The target is prefoldin subunit alpha, and the binder is a nanobody of 126 residues. The site centres on a target strand, with helices and loops around it.

Target sequence: MKAVYHASLANGSKAEELLKKDDQVSRGSITLVLASSLGIKEAGYFIIVDADENVLAKADQLLQDVAKRYEQGQEVLNKLQEQEQKAMEGFGSILG

Starting nanobody: EVQLLESGGGEVQPGGSLRLSCAASGFSISRAIMSWYRQAPGKQREWVSTILRRGPTAFAESVKGRFTISRDNAKNTLYLQMSSLRAEDTAVYYCAALLFRRFGLNLRRPENYDYWGQGTLVTVKP

Predicted starting complex, target first:
């Protein structure tokens, strides 16, 4: 399952640190992306966590003071996937 | 605890084939960006191949068309199938995993990966 969170620019590093330190959440898939890099009119970062439901509940707790669930999370996921596919198609290799 | 254990290295004649394995524990490889790197004696560690979480793959130009990358999620194992091997392919091959991705980071840079295996030696005879 995937959860999308939104954090301010100031809180991006703290959110990353909180998630990386936790044994359960750090073993899930975590993506940090600057909102402007996706063409979305938001300041700050999106954080995408892909893990089992119990691990997502832990991520909610860890992030409660630095981020919140983003209501249009599916738009974020769609734009991220679109940019990854364009990178693959344009060069035949993965660039980060 | 996260571990990556490479195996399948050995000696091979030019033009031969090998399949390398990287057994992962402590995380699901279906949720990681997985890469192969190699390091020849006296050289810098070199990016070989990457597989994204959704399956798209990429290869260094020097191995494109000769190597394939895959994973078996049921066995939690990453593979590198090497064919048409050449002397310049001689190196220690490393498996790497990235679970925490900053989007926009260069996936070819080894410092961006969270976990590394110990490596397996591939020697292509002259």
């Amino acid at each position: 399952m995937k959860a999308v969170y939104h954090a301010s620019l100031a809180n991006g590093s703290k959110a990353e640190e909180l998630l990386k330190k936790d044994d359960q959440v750090s073993r899930g898939s975590i993506t940090l992306v600057l909102a402007s890099s996706l063409g979305i009119k938001e300041a700050g970062y999106f954080i995408i966590v892909d893990a089992d439901e119990n691990v997502l509940a832990k991520a909610d707790q860890l992030l409660q003071d630095v981020a919140k669930r983003y209501e249009q999370g599916q738009e974020v996921l769609n734009k991220l996937q679109e940019q990854e596919q364009k990178a693959m198609e344009g060069f035949g290799s993965i660039l980060g | 605890e996260v571990q990556l254990l490479e195996s399948g290295g050995g000696e091979v004649q030019p033009g031969g084939s090998l399949r390398l394995s990287c057994a992962a524990s402590g995380f699901s490889i279906s949720r990681a960006i997985m890469s192969w790197y190699r390091q020849a004696p006296g050289k810098q560690r070199e990016w070989v191949s990457t597989i994204l979480r959704r399956g798209p793959t990429a290869f260094a130009e020097s191995v494109k068309g000769r190597f394939t990358i895959s994973r078996d999620n049921a066995k939690n194992t990453l593979y590198l199938q090497m064919s048409s091997l050449r002397a310049e392919d001689t190196a220690v091959y490393y498996c790497a995993a990235l679970l925490f991705r900053r989007f926009g980071l260069n996936l070819r840079r080894p410092e961006n990966y969270d976990y590394w295996g110990q490596g397996t030696l591939v020697t292509v005879k002259p």

Residues are numbered sequentially along each chain, not by an antibody scheme. All structures and outcomes here are computed predictions, not measurements.

In the starting binder, Arg101 and Arg102 of the CDR3 loop form salt bridges with target Glu84 and Glu16, respectively. Do Arg101 to Tyr and Arg102 to Ile together strengthen or weaken binding? They are predicted to strengthen it, and both carry forward. The bridges go, but Tyr101 keeps the backbone hydrogen bonds to target Ile30 and Leu32, Ile102 still touches that leucine, and binder Leu52 now meets target Glu84. Packing may make up for the lost charge pairs, though neither substitution can be credited alone.

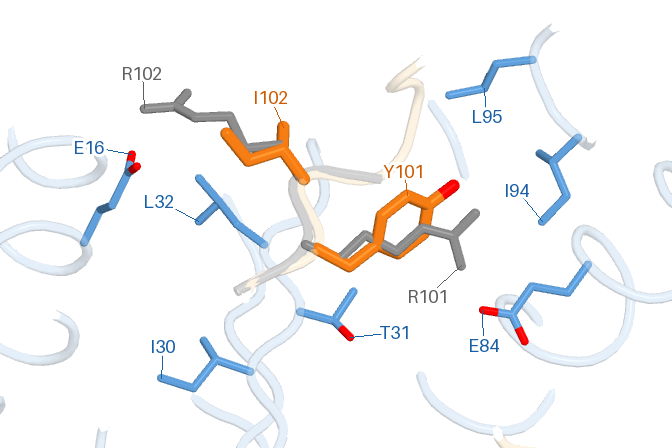
Arg101 to Tyr and Arg102 to Ile, old side chains gray and new ones orange, with target residues including Glu16, Leu32 and Glu84 in blue. Each close-up shows one of several predicted models, with close polar atoms joined by dashes; the description keeps to bonds found in a majority of the models.

Binder Arg54, in CDR2, sits near the like charge of target Lys2, while binder Leu105, in CDR3, grazes target Leu95. Which way do Arg54 to Glu and Leu105 to Arg shift affinity? Upward, in the prediction, making this the best design so far. Glu54 forms a salt bridge with target Lys2, and Arg105 just brushes target Ile94. Relief of charge repulsion plausibly contributes.

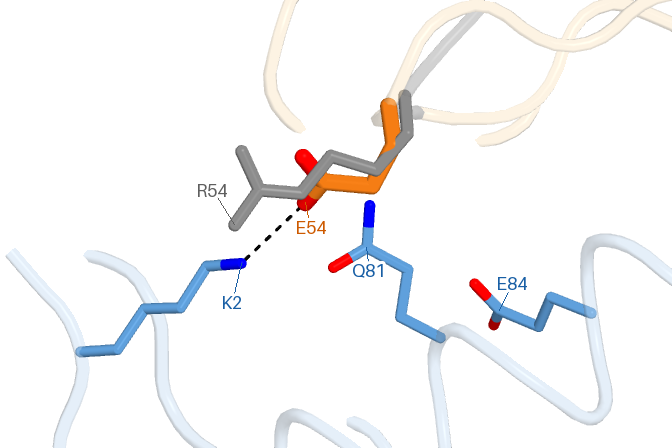
Arg54 to Glu, with target Lys2, Gln81 and Glu84.

Binder Thr57 lightly touches target Met88, and binder Leu107 rests against target Ile94 and Leu95, with a backbone hydrogen bond to the former. Does the nanobody bind better with Thr57 to Asn and Leu107 to Phe? No, predicted binding is worse, so neither is kept. Asn57 remains marginal, while Phe107 lies against target Met88 and Phe91 instead. Its new packing may not repay the lost backbone bond.

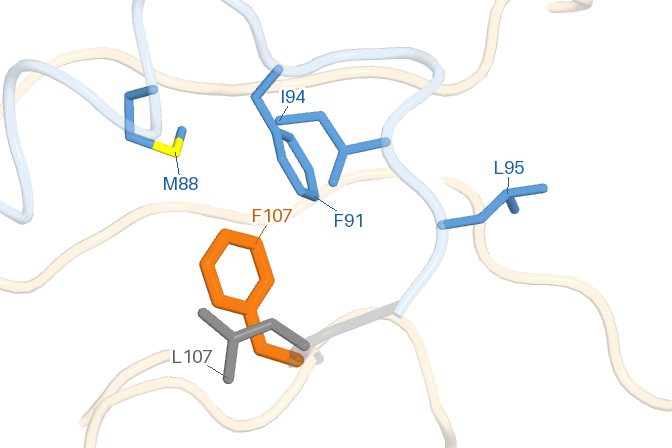
Leu107 to Phe, with target Met88, Phe91, Ile94 and Leu95.

Binder Arg31, in CDR1, forms salt bridges with target Asp50 and Asp52, and binder Leu52 contacts target Glu84 and Met88. Do Arg31 to Asn and Leu52 to Tyr strengthen or weaken binding? They are predicted to weaken it and are dropped. Asn31 hydrogen-bonds to the backbone of target Arg27, and Tyr52 retains only the methionine contact. Leaving the aspartates without their positive partner is a likely cost.

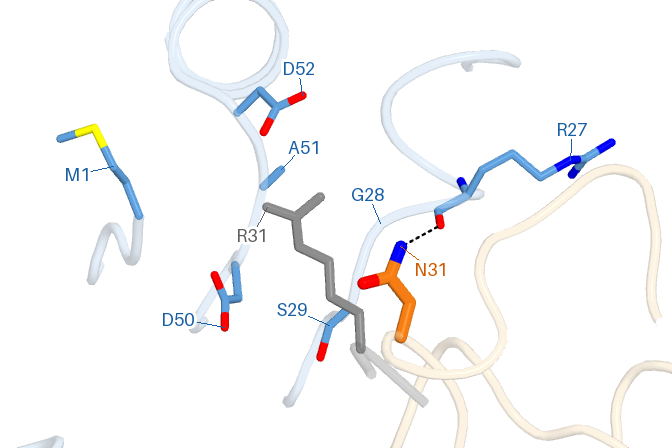
Arg31 to Asn, with target Arg27, Ser29, Asp50 and Asp52.

In the best design so far, Glu54 pairs with target Lys2 and Ile102 touches target Leu32. Where does affinity go with Glu54 to Ser and Ile102 to Arg? It is expected to rise, and both carry forward. Ser54 trades the lysine for contact with target Gln81, while Arg102 regains its bridge to target Glu16. That bridge may be worth more than the one surrendered, but the paired substitutions leave this open.

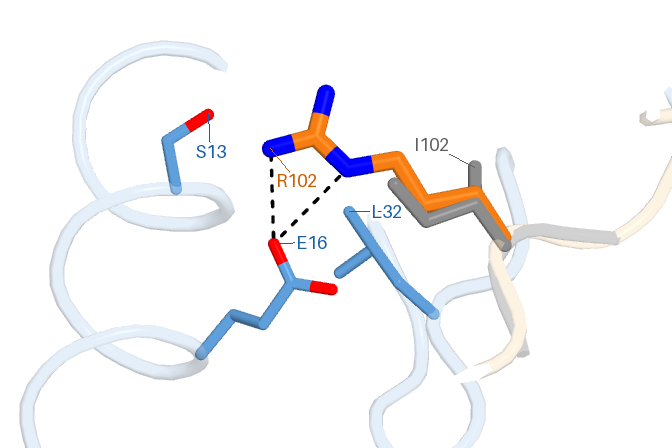
Ile102 to Arg, with target Ser13, Glu16 and Leu32.

Binder Gly104 and Arg108, both in CDR3, have no lasting contact with the target. Is binding better with Gly104 to Val and Arg108 to Thr? No, it is modelled as worse, and both are discarded. Val104 skims target Ala87 and Thr108 meets target Phe91, but binder Phe103 loses its backbone bond to target Leu32. Glycine may permit a loop shape that branched valine resists.

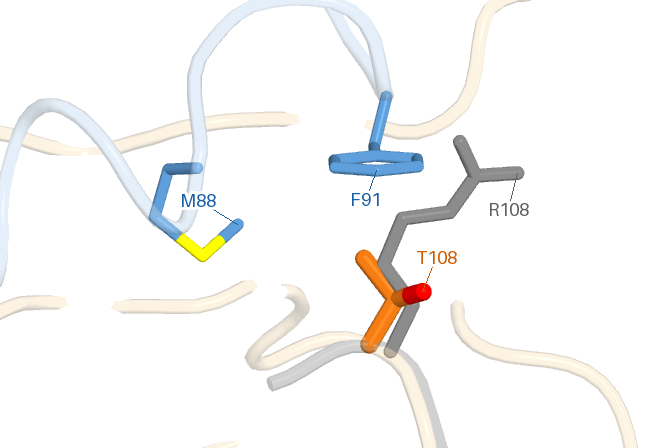
Arg108 to Thr, with the old binder laid onto the new pose, beside target Met88 and Phe91.

Binder Arg105 now has no consistent partner on the target either. Does Arg105 to Tyr strengthen or weaken binding? It is predicted to weaken it, so arginine stays. Tyr105 also finds no partner, and binder Ser54 loses touch with target Gln81. The local contacts do not explain the decline.

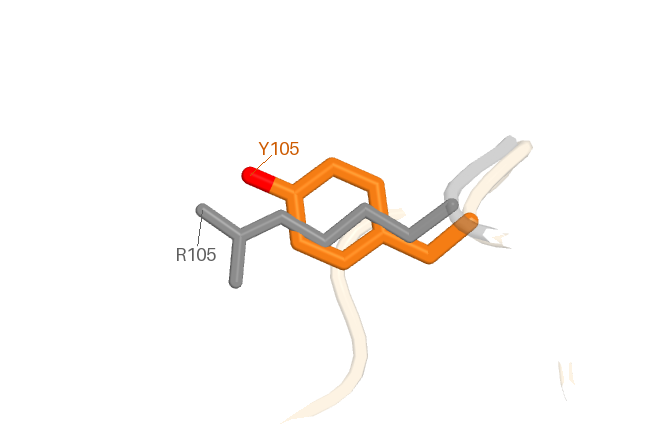
Arg105 to Tyr, with no target residue near enough to draw.

Binder Leu99 shares a backbone hydrogen bond with target Ile30, and binder Phe103 nestles among target Val33, Leu80, Gln83 and Glu84. Which way do Leu99 to Lys and Phe103 to Leu move affinity? Sharply downward, by prediction, and neither is kept. Lys99 adds a hydrogen bond to the backbone of target Ser26, but Leu103 no longer reaches target Leu80 or Glu84. The smaller side chain probably underfills that pocket, though lysine may share the blame.

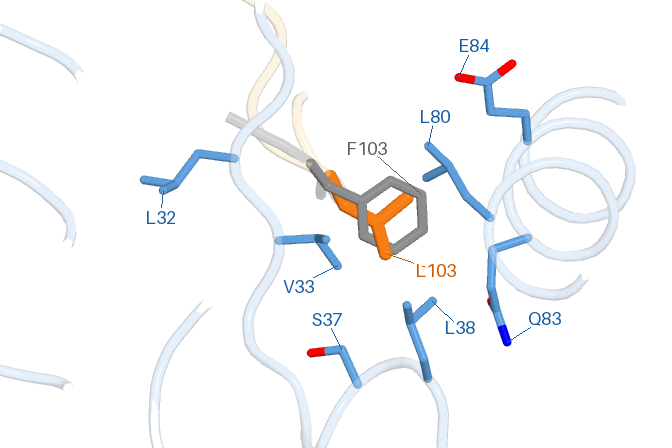
Phe103 to Leu, with target Val33, Leu80, Gln83 and Glu84.

Binder Arg108 still has no steady hold on the target. Does the nanobody bind better with Arg108 to Ser? No, computed binding is worse, and arginine remains. Yet Ser108 touches target Leu95 and hydrogen-bonds to its backbone, and other binder residues gain contacts nearby. These gains leave the result unexplained: more contacts need not mean a better interface.

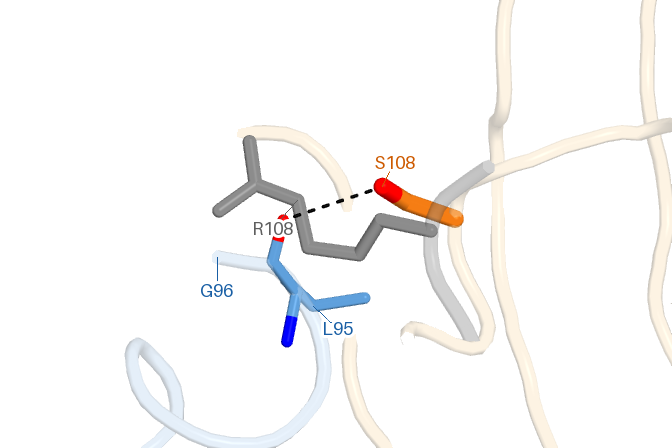
Arg108 to Ser, with target Leu95 and Gly96.

Binder Ala58, in CDR2, lies against target Met88, while binder Phe103 occupies its pocket. Do Ala58 to Gly and Phe103 to Leu strengthen or weaken binding? They are predicted to weaken it greatly and are set aside. Gly58 only grazes target Met88 and Ser93. Leu103 reaches target Leu80 this time but again misses Glu84. Both substitutions remove nonpolar surface, which likely loosens the fit.

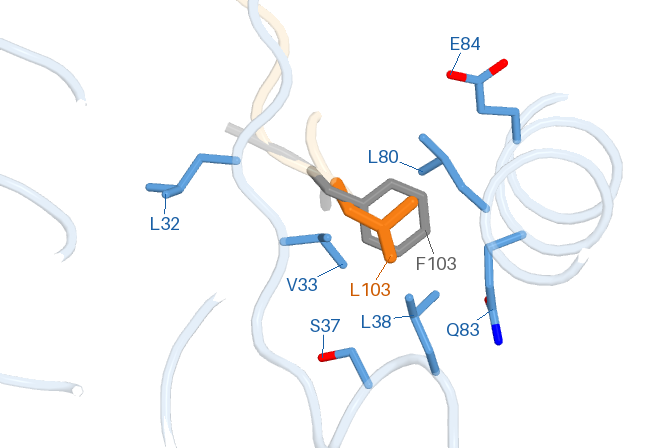
Phe103 to Leu, with target Leu32, Val33, Leu80 and Gln83.

Binder Pro56 also rests on target Met88, and the ring of binder Phe103 spans target Val33 and Leu80. How does affinity shift with Pro56 to Ser and Phe103 to Trp? In neither direction: predicted affinity is about the same, and the best design so far stands. Ser56 keeps the methionine contact, while Trp103 holds the pocket and adds a hydrogen bond to target Gln83. A larger ring seems tolerated, although the two effects could offset each other.

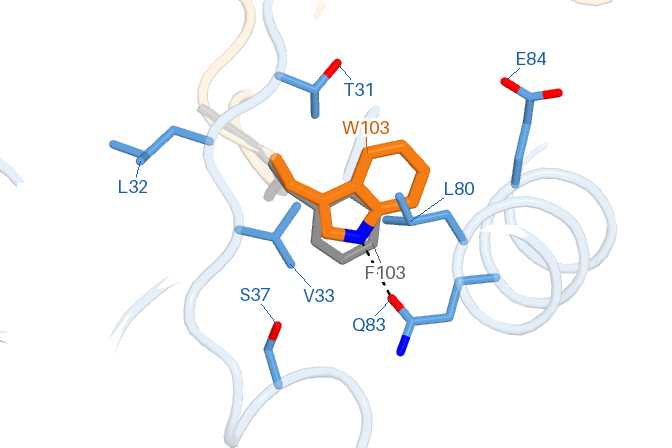
Phe103 to Trp, with target Thr31, Val33, Leu80 and Gln83.

Binder Thr50 just reaches target Met88, and binder Arg105 remains unpartnered. Is binding better with Thr50 to Val and Arg105 to Met? No, it is predicted to be worse, so both are dropped. Neither new side chain engages the target steadily, and binder Ser54 again loses target Gln81. Arg105 may help indirectly, but the contacts offer no clear cause.

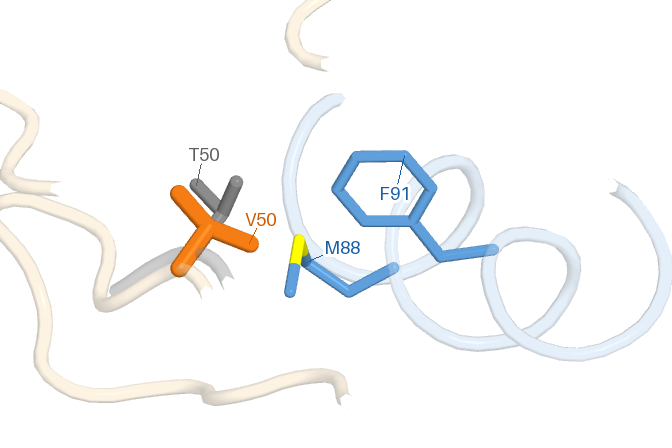
Thr50 to Val, with target Met88 and Phe91.

Besides filling its pocket, binder Phe103 bonds through its backbone to target Leu32. Does Phe103 to Met alone strengthen or weaken binding? It is predicted to weaken it severely, and phenylalanine stays. Met103 keeps the backbone bond and most neighbours, exchanging target Glu84 for Ser37 and Leu38. Alongside the leucine and tryptophan trials, this suggests that the pocket needs a broad, rigid ring as well as hydrophobicity.

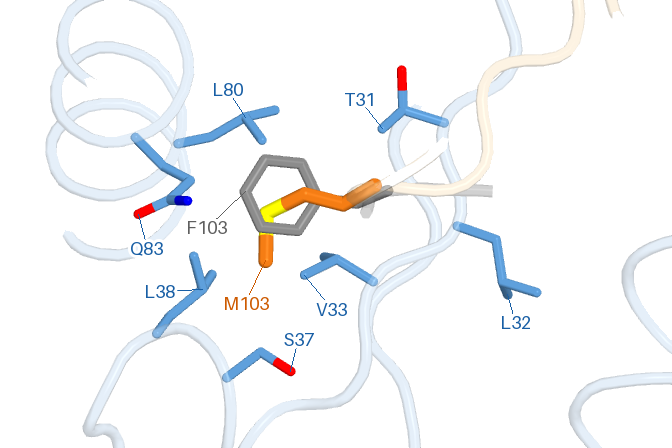
Phe103 to Met, with target Val33, Ser37, Leu38 and Leu80.

Binder Phe100, in CDR3, lies against target Lys20, Ser26 and Ile30. In which direction does Phe100 to Tyr shift affinity? Upward, in the model, giving the best design so far. Tyr100 keeps those contacts and hydrogen-bonds to the backbone of target Ser26, while binder Leu107 regains its backbone bond to target Ile94. The hydroxyl probably adds a polar anchor without sacrificing the ring's fit.

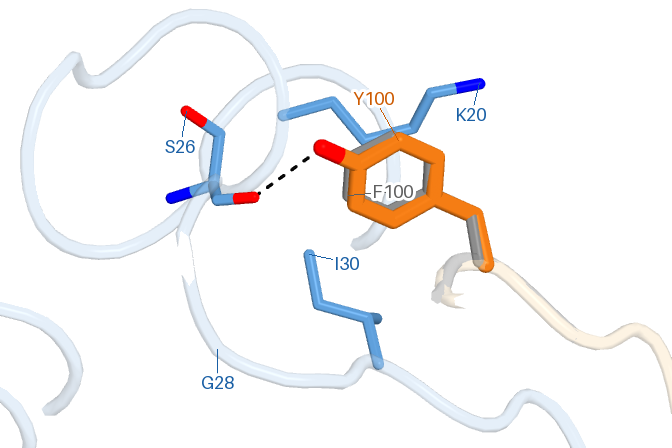
Phe100 to Tyr, with target Lys20, Ser26 and Ile30.

Binder Phe27, in CDR1, brushes target Arg27, and binder Leu99 now leans on target Ser29. Does the nanobody bind better with Phe27 to Arg and Leu99 to Phe? No, expected binding is worse, and neither is kept. The new arginine hydrogen-bonds to the target backbone from Ser26 to Gly28, but Phe99 loses the Ser29 contact. The ring may fit poorly, or the added charge may sit uneasily beside target Arg27.

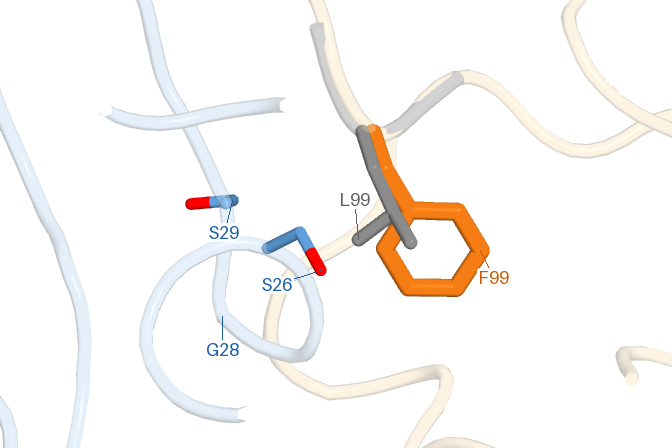
Leu99 to Phe, with target Ser26, Gly28 and Ser29.

Binder Leu99 thus still touches target Ser29 and bonds to the backbone of Ile30. Does Leu99 to His strengthen or weaken binding? It is predicted to weaken it, so leucine stays. His99 gains hydrogen bonds to the backbone of target Arg27 and Gly28, but binder Tyr100 loses its bond to target Ser26, and binder Arg53 its salt bridge to target Glu84. The new bonds seem to come at the expense of more useful ones.

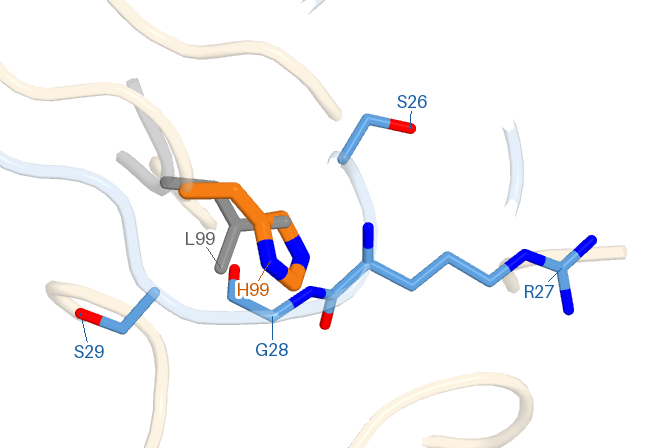
Leu99 to His, with target Ser26, Arg27, Gly28 and Ser29.

The best design overall carries Arg54 to Ser, Phe100 to Tyr, Arg101 to Tyr and Leu105 to Arg. It is predicted to bind far better than the start, and its interface is modelled with confidence.

Final nanobody: EVQLLESGGGEVQPGGSLRLSCAASGFSISRAIMSWYRQAPGKQREWVSTILRSGPTAFAESVKGRFTISRDNAKNTLYLQMSSLRAEDTAVYYCAALLYYRFGRNLRRPENYDYWGQGTLVTVKP

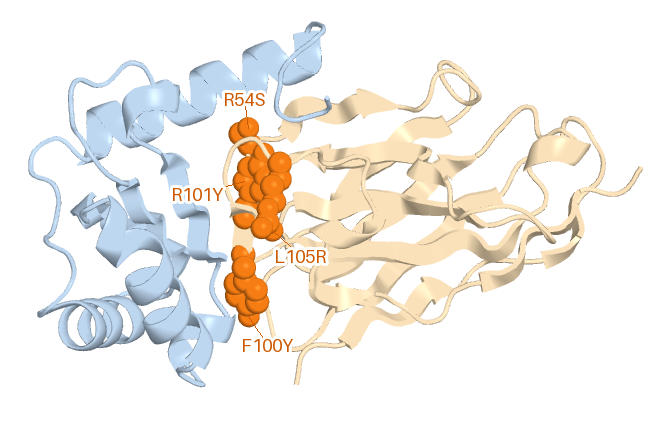
The final complex, target pale blue and binder pale orange, with side chains that differ from the start as orange spheres.

The predictions favor a binder whose residues 99 to 103 pair, backbone to backbone, with the target strand at Ile30 and Leu32. Along that stretch they prefer leucine at 99, tyrosine at 100 and, most clearly, an aromatic ring at 103. Tyrosine at 101 and arginine at 102, facing target Glu16, have support only from paired substitutions.

Around this core, the favored binder sets Arg31 against target Asp50 and Asp52, and Arg53 against target Glu84. Its nonpolar Leu52, Pro56 and Ala58 cover target Met88, and its Leu107 lies along target Ile94 and Leu95. It has small, neutral serine at 54, glycine at 104 and, for reasons the contacts do not reveal, arginines at 105 and 108. The predictions argue against removing the ring at 103, against trading established contacts for new hydrogen bonds and, more tentatively, against placing a positive charge beside target Lys2.